# An antibody Fv against a sulfurtransferase

The surface that this antibody Fv covered on its target, a sulfurtransferase, was a stretch of helices and neighbouring loops, with lysines and an arginine set among aliphatic and aromatic side chains. The structures and outcomes here were all computed rather than measured, and real binding may differ.

The target sequence: MNNLNADFHVARDTEGYLIDPTDWNELVAAQLAAEEGIELSEVYWPLLRFMRDAWTTNHIAPDVRHVLDFLVSEQGFDKKTAKQQLYKLFPYGYVKQACKIAGMQRPRVWSTG

The starting Fv: VH: QVQLVQSGAEVKKPGSSVKVSCKASGYSFADFWIHWVRQAPGQGLEWMGEIFPGLGWTDYNQRFKGRVTITADESTSTAYMELSSLRSEDTAVYYCARGLDDIPPALVIWGQGTLVTVSS VL: DIVMTQTPLSLSVTPGQPASISCRSSQSLLIIPNFTLLHWYLQKPGQSPQLLIYEVSNRFSGVPDRFSGSGSGTDFTLKISRVEAEDVGVYYCMQSVETPYTFGQGTKLEIK

The two are predicted to dock like this:
């Protein structure tokens, strides 16, 4: 990840979310993940690409229910193992880690409290 | 601001059922797992089960084996736990709880507890 | 089911002295490098449980720095560097690796 520090000057809110989701690229994602203590191995990218595709298509951040459905319908998990997989990938939470790393703006509903 | 408020104490006879409510406020109810944990008098904590309200997904501690049913009503932001075929050993305080985020790792928000007393 | 075992089950401490509570799991709670799903709760008399420490060593917001957590794999420790009167209650460890999620038996802390 030798290029992470050279190009990481994108606008972020007070909780570290991108202000403009179009500033996102894979280098930005890797830096955001590194701040969370996460190395983006191959296992992360199907989910991150699903989230980015949902944003591109619908102009809204997918919520945790859409991601759980994706894991069950597209990735071969059942309900129990989909939850376990999502938790293993993002141990501090879908909003705090997955949405942030995928370059979503802070969801107003999810940031309450 | 984030709160879970539970229904009041109940006294029940063996063989009956109880349904405890847990009304959530201050967050997106559909997007967070709700858990149920009970505590018999002078005893420790026992996880009973969980629900993800947005999908209706549930998981139960097999120890309760079909006696517990957990439901959620998105329109009222309220989760329910129903325990059937009550026994005296089901006398406990029943808590609802929500995790630190929308995935259930650590239970950070707890209801005030609902005492259910089962006596003949 | 993952069995969580706490020792001691009861602890009586003079104010200002340290306290230490051990929690052992029947299997490893490590799910990926650096992420271990062991949490600590305090239940003060007459109250609901409250989160103290999540994922072994992370203090929850508002928890005093005299509380610290450590451990790995199957062996975990909660330490209180200087016990205060407000620390009275029952301490529980909990695993969230797999359902049913399970708690230790609890450790009752009292002031001597």
């Amino acid at each position: 990840m030798n290029n992470l520090n050279a190009d990481f000057h994108v606008a972020r809110d007070t909780e570290g979310y991108l202000i403009d989701p179009t500033d996102w690229n894979e280098l930005v994602a890797a830096q955001l993940a590194a701040e969370e203590g996460i190395e983006l191995s191959e296992v992360y990218w199907p989910l991150l690409r699903f989230m980015r595709d949902a944003w591109t298509t619908n102009h809204i951040a997918p919520d945790v229910r859409h991601v759980l459905d994706f894991l069950v319908s597209e990735q071969g998990f059942d309900k129990k193992t989909a939850k376990q997989q999502l938790y293993k990938l993002f141990p501090y939470g879908y909003v705090k880690q997955a949405c942030k790393i995928a370059g979503m703006q802070r969801p107003r509903v999810w940031s309450t409290g | 601001q984030v709160q879970l408020v539970q229904s009041g104490a109940e006294v029940k006879k063996p063989g009956s059922s109880v349904k405890v409510s847990c009304k959530a406020s201050g967050y997106s109810f559909a997007d967070f797992w709700i858990h149920w944990v009970r505590q018999a008098p002078g005893q420790g904590l026992e996880w009973m089960g969980e629900i993800f309200p947005g999908l209706g997904w549930t998981d139960y501690n097999q120890r309760f084996k079909g006696r517990v049913t957990i439901t959620a009503d998105e329109s009222t932001s309220t989760a329910y736990m129903e325990l059937s075929s009550l026994r005296s050993e089901d006398t406990a305080v029943y808590y609802c709880a929500r995790g630190l985020d929308d995935i259930p790792p650590a239970l950070v928000i707890w209801g005030q507890g609902t005492l259910v007393t089962v006596s003949s | 089911d993952i069995v969580m075992t706490q020792t001691p089950l009861s602890l009586s401490v003079t104010p200002g002295q340290p306290a230490s509570i051990s929690c052992r799991s029947s299997q490893s709670l490590l799910i990926i490098p650096n992420f271990t799903l062991l949490h600590w709760y305090l239940q003060k008399p007459g109250q609901s449980p409250q989160l103290l420490i999540y994922e072994v060593s992370n203090r929850f917001s508002g928890v005093p720095d005299r509380f610290s957590g450590s451990g790995s794999g199957t062996d975990f420790t909660l330490k209180i560097s200087r016990v205060e009167a407000e620390d009275v209650g029952v301490y529980y460890c909990m695993q969230s690796v797999e359902t049913p999620y399970t708690f230790g038996q609890g450790t009752k802390l009292e002031i001597k």

Numbering is sequential along each chain. I label the binder's residues heavy or light, and any other numbered residue belongs to the target. Each mutant was compared with the parent sequence, meaning the best design up to that point.

1. When light I31F was engineered into CDR-L1, the target found the binder a tighter partner, by prediction. Isoleucine had touched only Lys88, whereas phenylalanine lay against Gln84, Tyr87 and Lys88, and light Ile32 also met Lys88. The broader cover of this helix apparently outweighed the contacts lost between heavy Ile103 and Tyr94 and between light Glu55 and Tyr92. The mutation was kept.

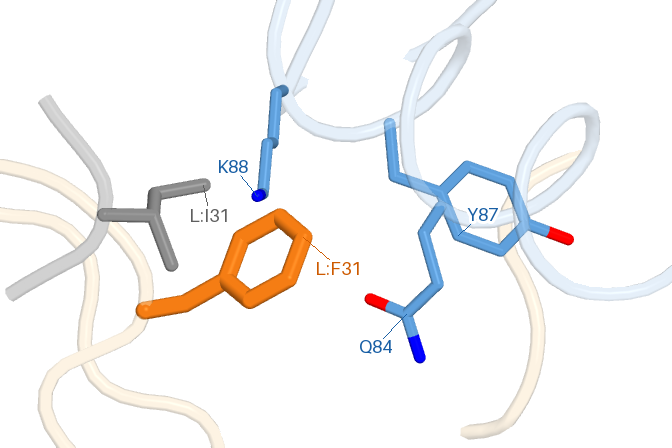
Light I31F beside Gln84, Tyr87 and Lys88, with the old side chain gray, the new one orange and the target's residues blue. These views use one predicted model apiece and draw its polar contacts as dashes; the text goes by what most predictions agree on, which may be fewer bonds.

2. Think of heavy L55H, in CDR-H2, as a large downgrade to predicted binding. Leucine had rested against Arg65, but the histidine mutant could not be placed reliably, so its contacts offered no explanation. A polar ring may have been a poor substitute for leucine along the arginine's hydrocarbon stem. The parent sequence stood.

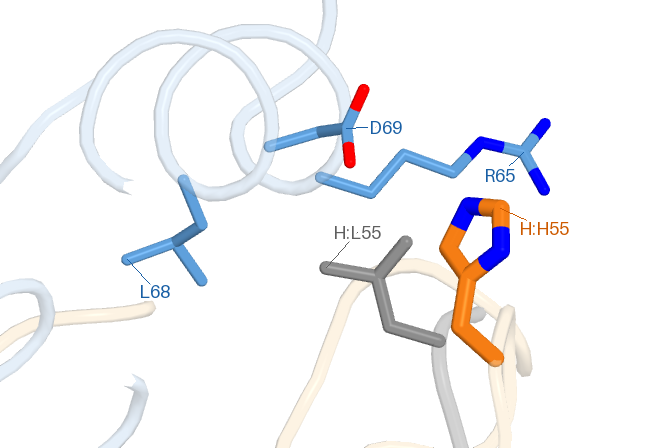
Heavy L55H, laid onto the parent's pose, with target Arg65, Leu68 and Asp69.

3. The heavy A30I form gripped the target about as tightly in the model. Both side chains at this CDR-H1 position only grazed Arg65, so the added bulk seemingly found little to do. Elsewhere, heavy Trp33 met Leu68 and heavy Ile103 met Tyr94, while heavy Glu74 lost a salt bridge to Arg65. Alanine stayed.

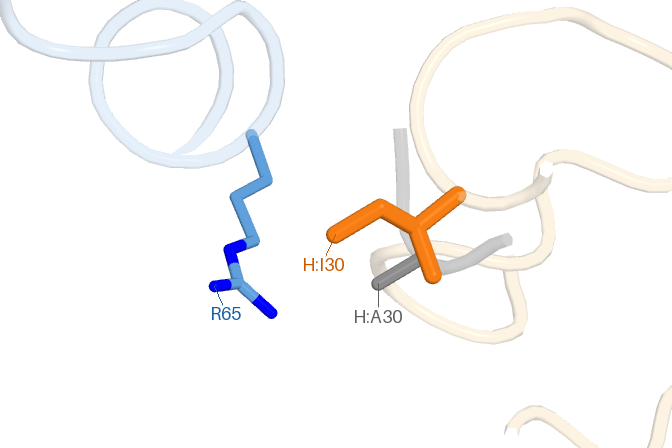
Heavy A30I with target Arg65.

4. For light I32T against the target, the computed verdict was essentially no effect. This CDR-L1 isoleucine had touched Lys88 and Pro91. The smaller threonine kept only Lys88, while heavy Pro105 picked up Tyr87. That suggested the Pro91 contact was either minor or easily offset, and the mutation was not carried forward.

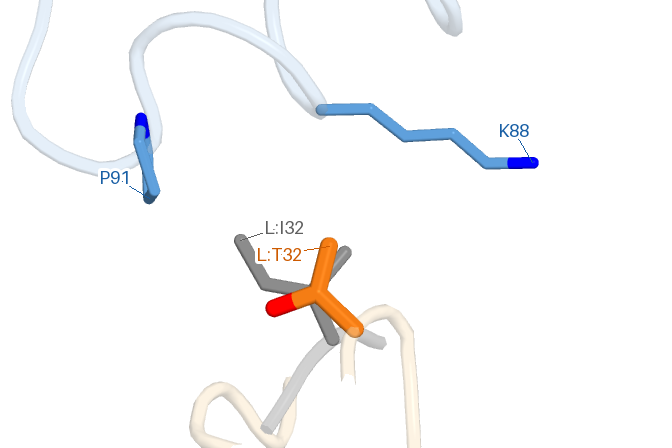
Light I32T with target Lys88 and Pro91.

5. As far as predicted binding went, heavy D31N in CDR-H1 was beneficial. Aspartate had touched Val64, but with its negative charge close to that of Asp63. Asparagine hydrogen-bonded to Asp63 and to the backbone of Val64 and Arg65, and packed against Asp63 and Trp110. Heavy Trp33 also gained Leu68. An amide is about the size of a carboxylate but is neutral and can donate hydrogen bonds, so a repulsion had probably become an attraction. This mutant became the parent sequence.

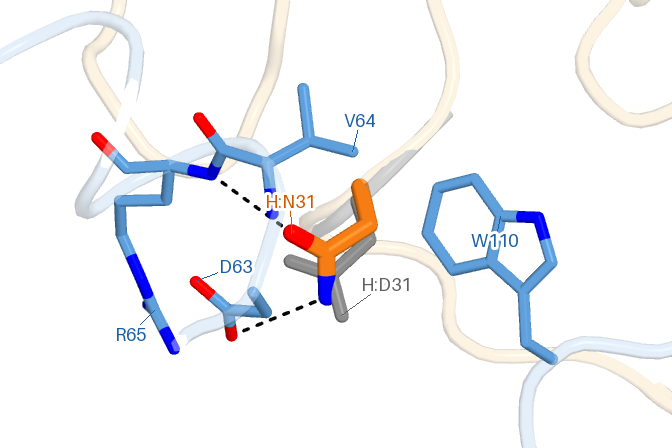
Heavy D31N with target Asp63, Val64, Arg65 and Trp110.

6. With heavy W57I built into CDR-H2, the target was predicted to find a far looser partner. Tryptophan had spanned Leu68, Val72, Lys79 and Ala82, and isoleucine reached only Lys79. Heavy Leu55 gained contact with Leu68 as heavy Trp33 lost it. Being hydrophobic was apparently not enough where the breadth of an indole had covered two helical stretches. Tryptophan was retained.

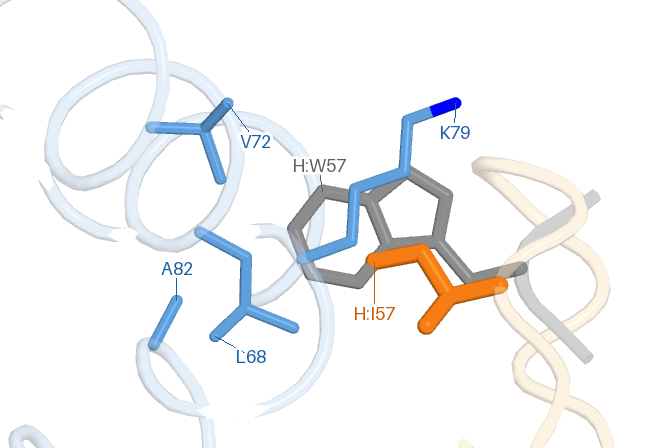
Heavy W57I with target Leu68, Val72, Lys79 and Ala82.

7. Think of heavy P105L, in CDR-H3, as a large upgrade to modelled binding. Proline and leucine both lay against Tyr87, so the new contacts were all elsewhere: heavy Trp33 with Tyr87, heavy Leu55 with Leu68, and heavy Asp101 with Gly93. Proline restricts the backbone, and a more flexible, longer residue may have let this loop and its neighbours settle more closely onto the target. The mutation joined the parent sequence.

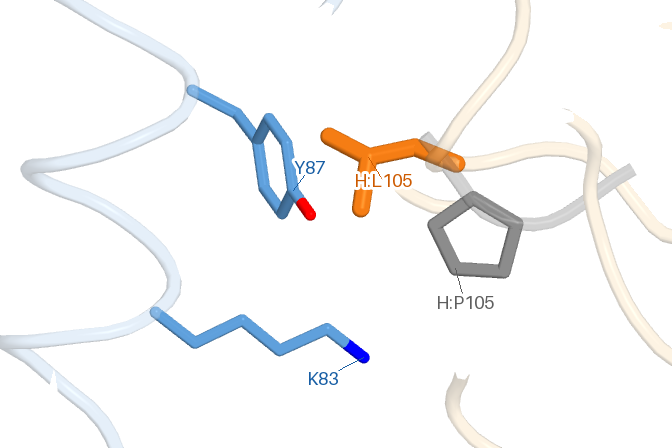
Heavy P105L with target Lys83 and Tyr87.

8. The heavy W33Y form was expected to hold the target about as tightly as its parent. In CDR-H1, tryptophan had contacted Leu68, Lys83 and Tyr87, and tyrosine preserved the first two. A smaller aromatic ring thus seemed able to do most of the job. With nothing gained, tryptophan stayed.

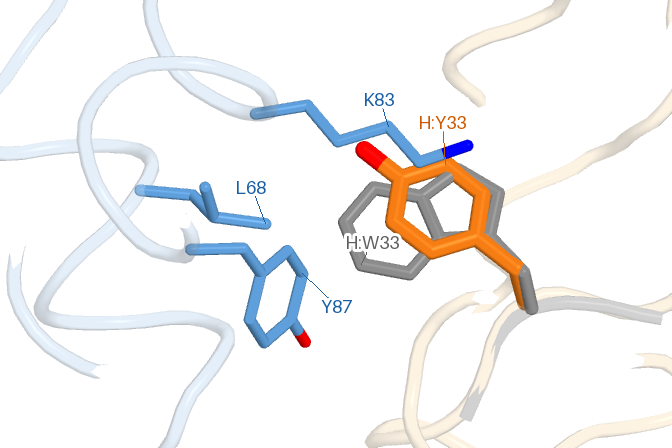
Heavy W33Y with target Leu68, Lys83 and Tyr87.

9. For heavy F52M against the target, the prediction was no appreciable effect. This CDR-H2 phenylalanine had pressed on Val64, Arg65 and Leu68, whereas methionine merely brushed Val64 and Leu68. Heavy Asn31 lost its hydrogen bond to the Val64 backbone, and heavy Ala30 gained Arg65. The thinner contacts did not explain the even result, though a flexible nonpolar chain may have suited the site well enough. The parent sequence was unchanged.

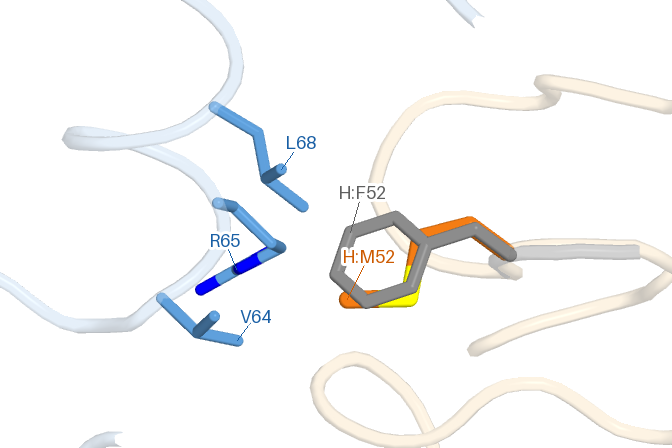
Heavy F52M with target Val64, Arg65 and Leu68.

10. Where computed binding was concerned, heavy W33Q was strongly detrimental. Glutamine touched Lys83 and even hydrogen-bonded to it, but gave up tryptophan's contacts with Leu68 and Tyr87. Heavy Phe52 also lost Arg65, and heavy Trp57 lost Ala82. Recall that tyrosine had been tolerated here: a hydrogen bond, it seemed, could not replace a ring. The mutant was set aside.

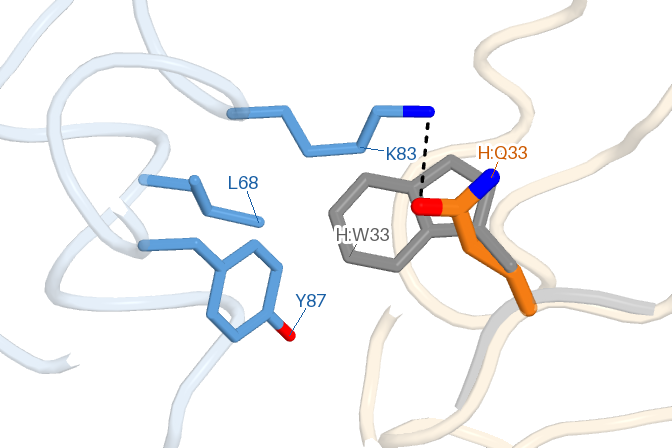
Heavy W33Q with target Leu68, Lys83 and Tyr87.

11. When heavy D101E was put into CDR-H3, the target met an essentially unchanged partner in the model. Aspartate had packed against Gly93 and Val95 and hydrogen-bonded to the backbone of Tyr94, Val95 and Lys96. Glutamate kept the Val95 packing and the bonds to Tyr94 and Val95, while heavy Asn31 lost its bond to Val64. Either acid could apparently present a carboxylate to this run of backbone. Aspartate remained.

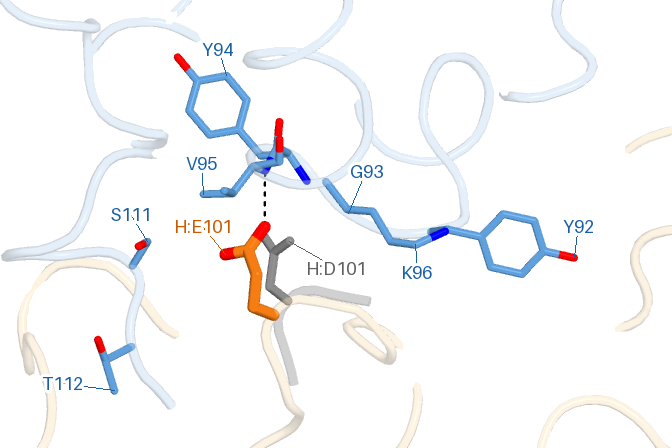
Heavy D101E with target Tyr92, Gly93, Tyr94, Val95, Lys96, Ser111 and Thr112.

12. Think of heavy W33I as a downgrade to expected binding. Of tryptophan's partners, isoleucine kept Lys83 and lost Leu68 and Tyr87. Heavy Tyr27 gained Thr112, but heavy Asn31 lost its bond to Val64, heavy Trp57 its contact with Ala82, and heavy Asp59 its salt bridge to Lys80. The penalty was milder than glutamine's, suggesting that nonpolar character helped but that reaching Leu68 took an aromatic ring. The mutation was dropped.

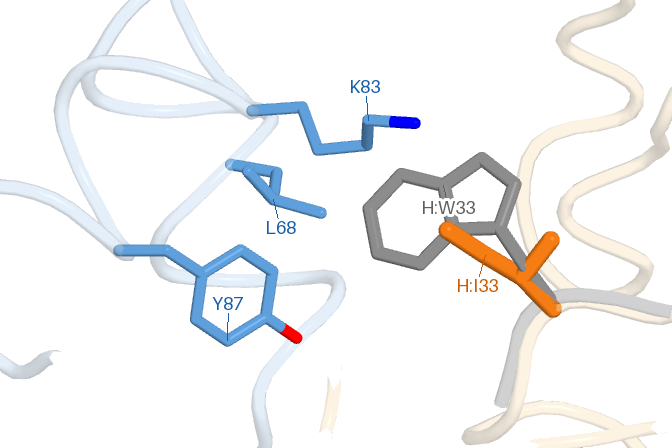
Heavy W33I with target Leu68, Lys83 and Tyr87.

13. The heavy F52R form had a far weaker predicted grip on the target. Arginine only skimmed Val64, Arg65 and Leu68, where phenylalanine had packed, and grazed Tyr87. Heavy Asn31 lost its Asp63 packing and its Val64 bond, and heavy Trp33 lost Leu68. Since methionine had made light contact without penalty, the likelier fault was a positive charge in a nonpolar patch beside Arg65. Phenylalanine stayed.

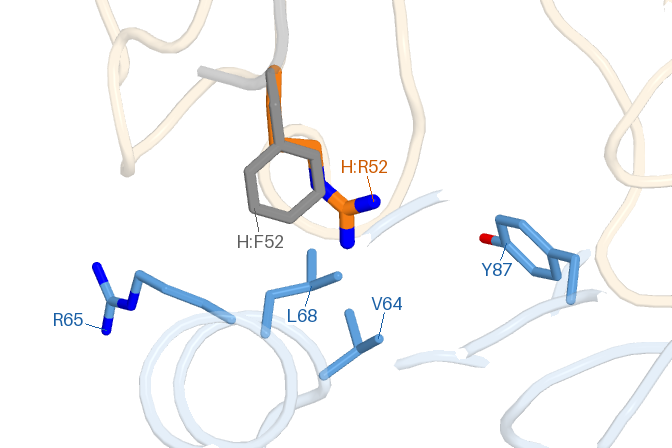
Heavy F52R with target Val64, Arg65, Leu68 and Tyr87.

14. For heavy E50R against the target, the modelled verdict was highly unfavorable. This CDR-H2 glutamate had formed a salt bridge with Lys83. The mutant gave no trustworthy pose, so I can only infer that a bulkier, positive side chain repelled the lysine that glutamate had attracted. The parent sequence stood.

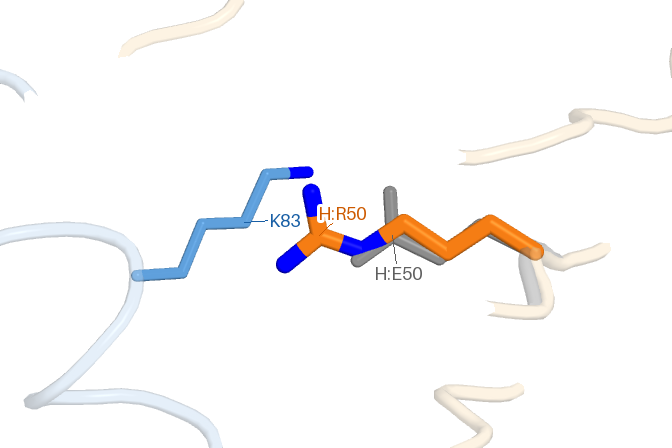
Heavy E50R, laid onto the parent's pose, with target Lys83.

15. As far as binding the target went, heavy F32Y was predicted to be neutral. Phenylalanine in this CDR-H1 position had scarcely reached Trp110 and Thr112, and tyrosine made no consistent contact, so there was presumably little at stake. Heavy Asn31 again lost its bond to Val64, at no evident cost. The mutation was not kept.

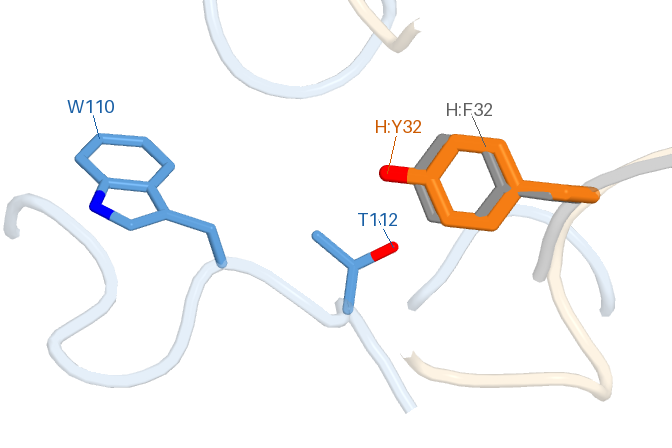
Heavy F32Y with target Trp110 and Thr112.

The best design overall therefore combined light I31F with heavy D31N/P105L. It was predicted to bind far better than the starting Fv, and its interface was modelled with confidence.

Its sequence: VH: QVQLVQSGAEVKKPGSSVKVSCKASGYSFANFWIHWVRQAPGQGLEWMGEIFPGLGWTDYNQRFKGRVTITADESTSTAYMELSSLRSEDTAVYYCARGLDDIPLALVIWGQGTLVTVSS VL: DIVMTQTPLSLSVTPGQPASISCRSSQSLLFIPNFTLLHWYLQKPGQSPQLLIYEVSNRFSGVPDRFSGSGSGTDFTLKISRVEAEDVGVYYCMQSVETPYTFGQGTKLEIK

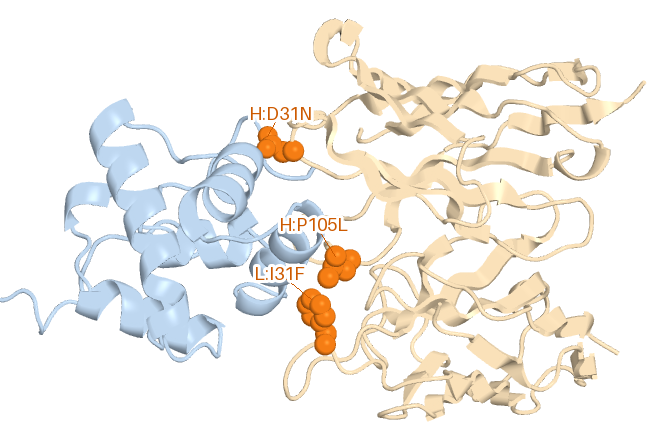
The whole final complex, with the target pale blue, the binder pale orange, and the side chains of light I31F and heavy D31N/P105L as orange spheres.

So what did this target want from a binder? The predictions favored broad side chains over its helices: tryptophan at heavy 57 across Leu68, Val72, Lys79 and Ala82, tryptophan or tyrosine at heavy 33 between Leu68 and Lys83, and phenylalanine at light 31 along Gln84, Tyr87 and Lys88. Around these, they favored nonpolar residues, with phenylalanine or methionine at heavy 52, leucine at heavy 55, and leucine over proline at heavy 105.

Among the polar positions, the predictions favored glutamate at heavy 50 opposite Lys83 and a neutral amide at heavy 31 beside Asp63, and accepted either acid at heavy 101. The substitutions tried at heavy 30, heavy 32 and light 32 mattered little. What they warned against was placing a charge beside a like charge on the target, trading the rings at heavy 33 and 57 for smaller nonaromatic side chains, and bringing polar or charged groups into heavy 52 and 55.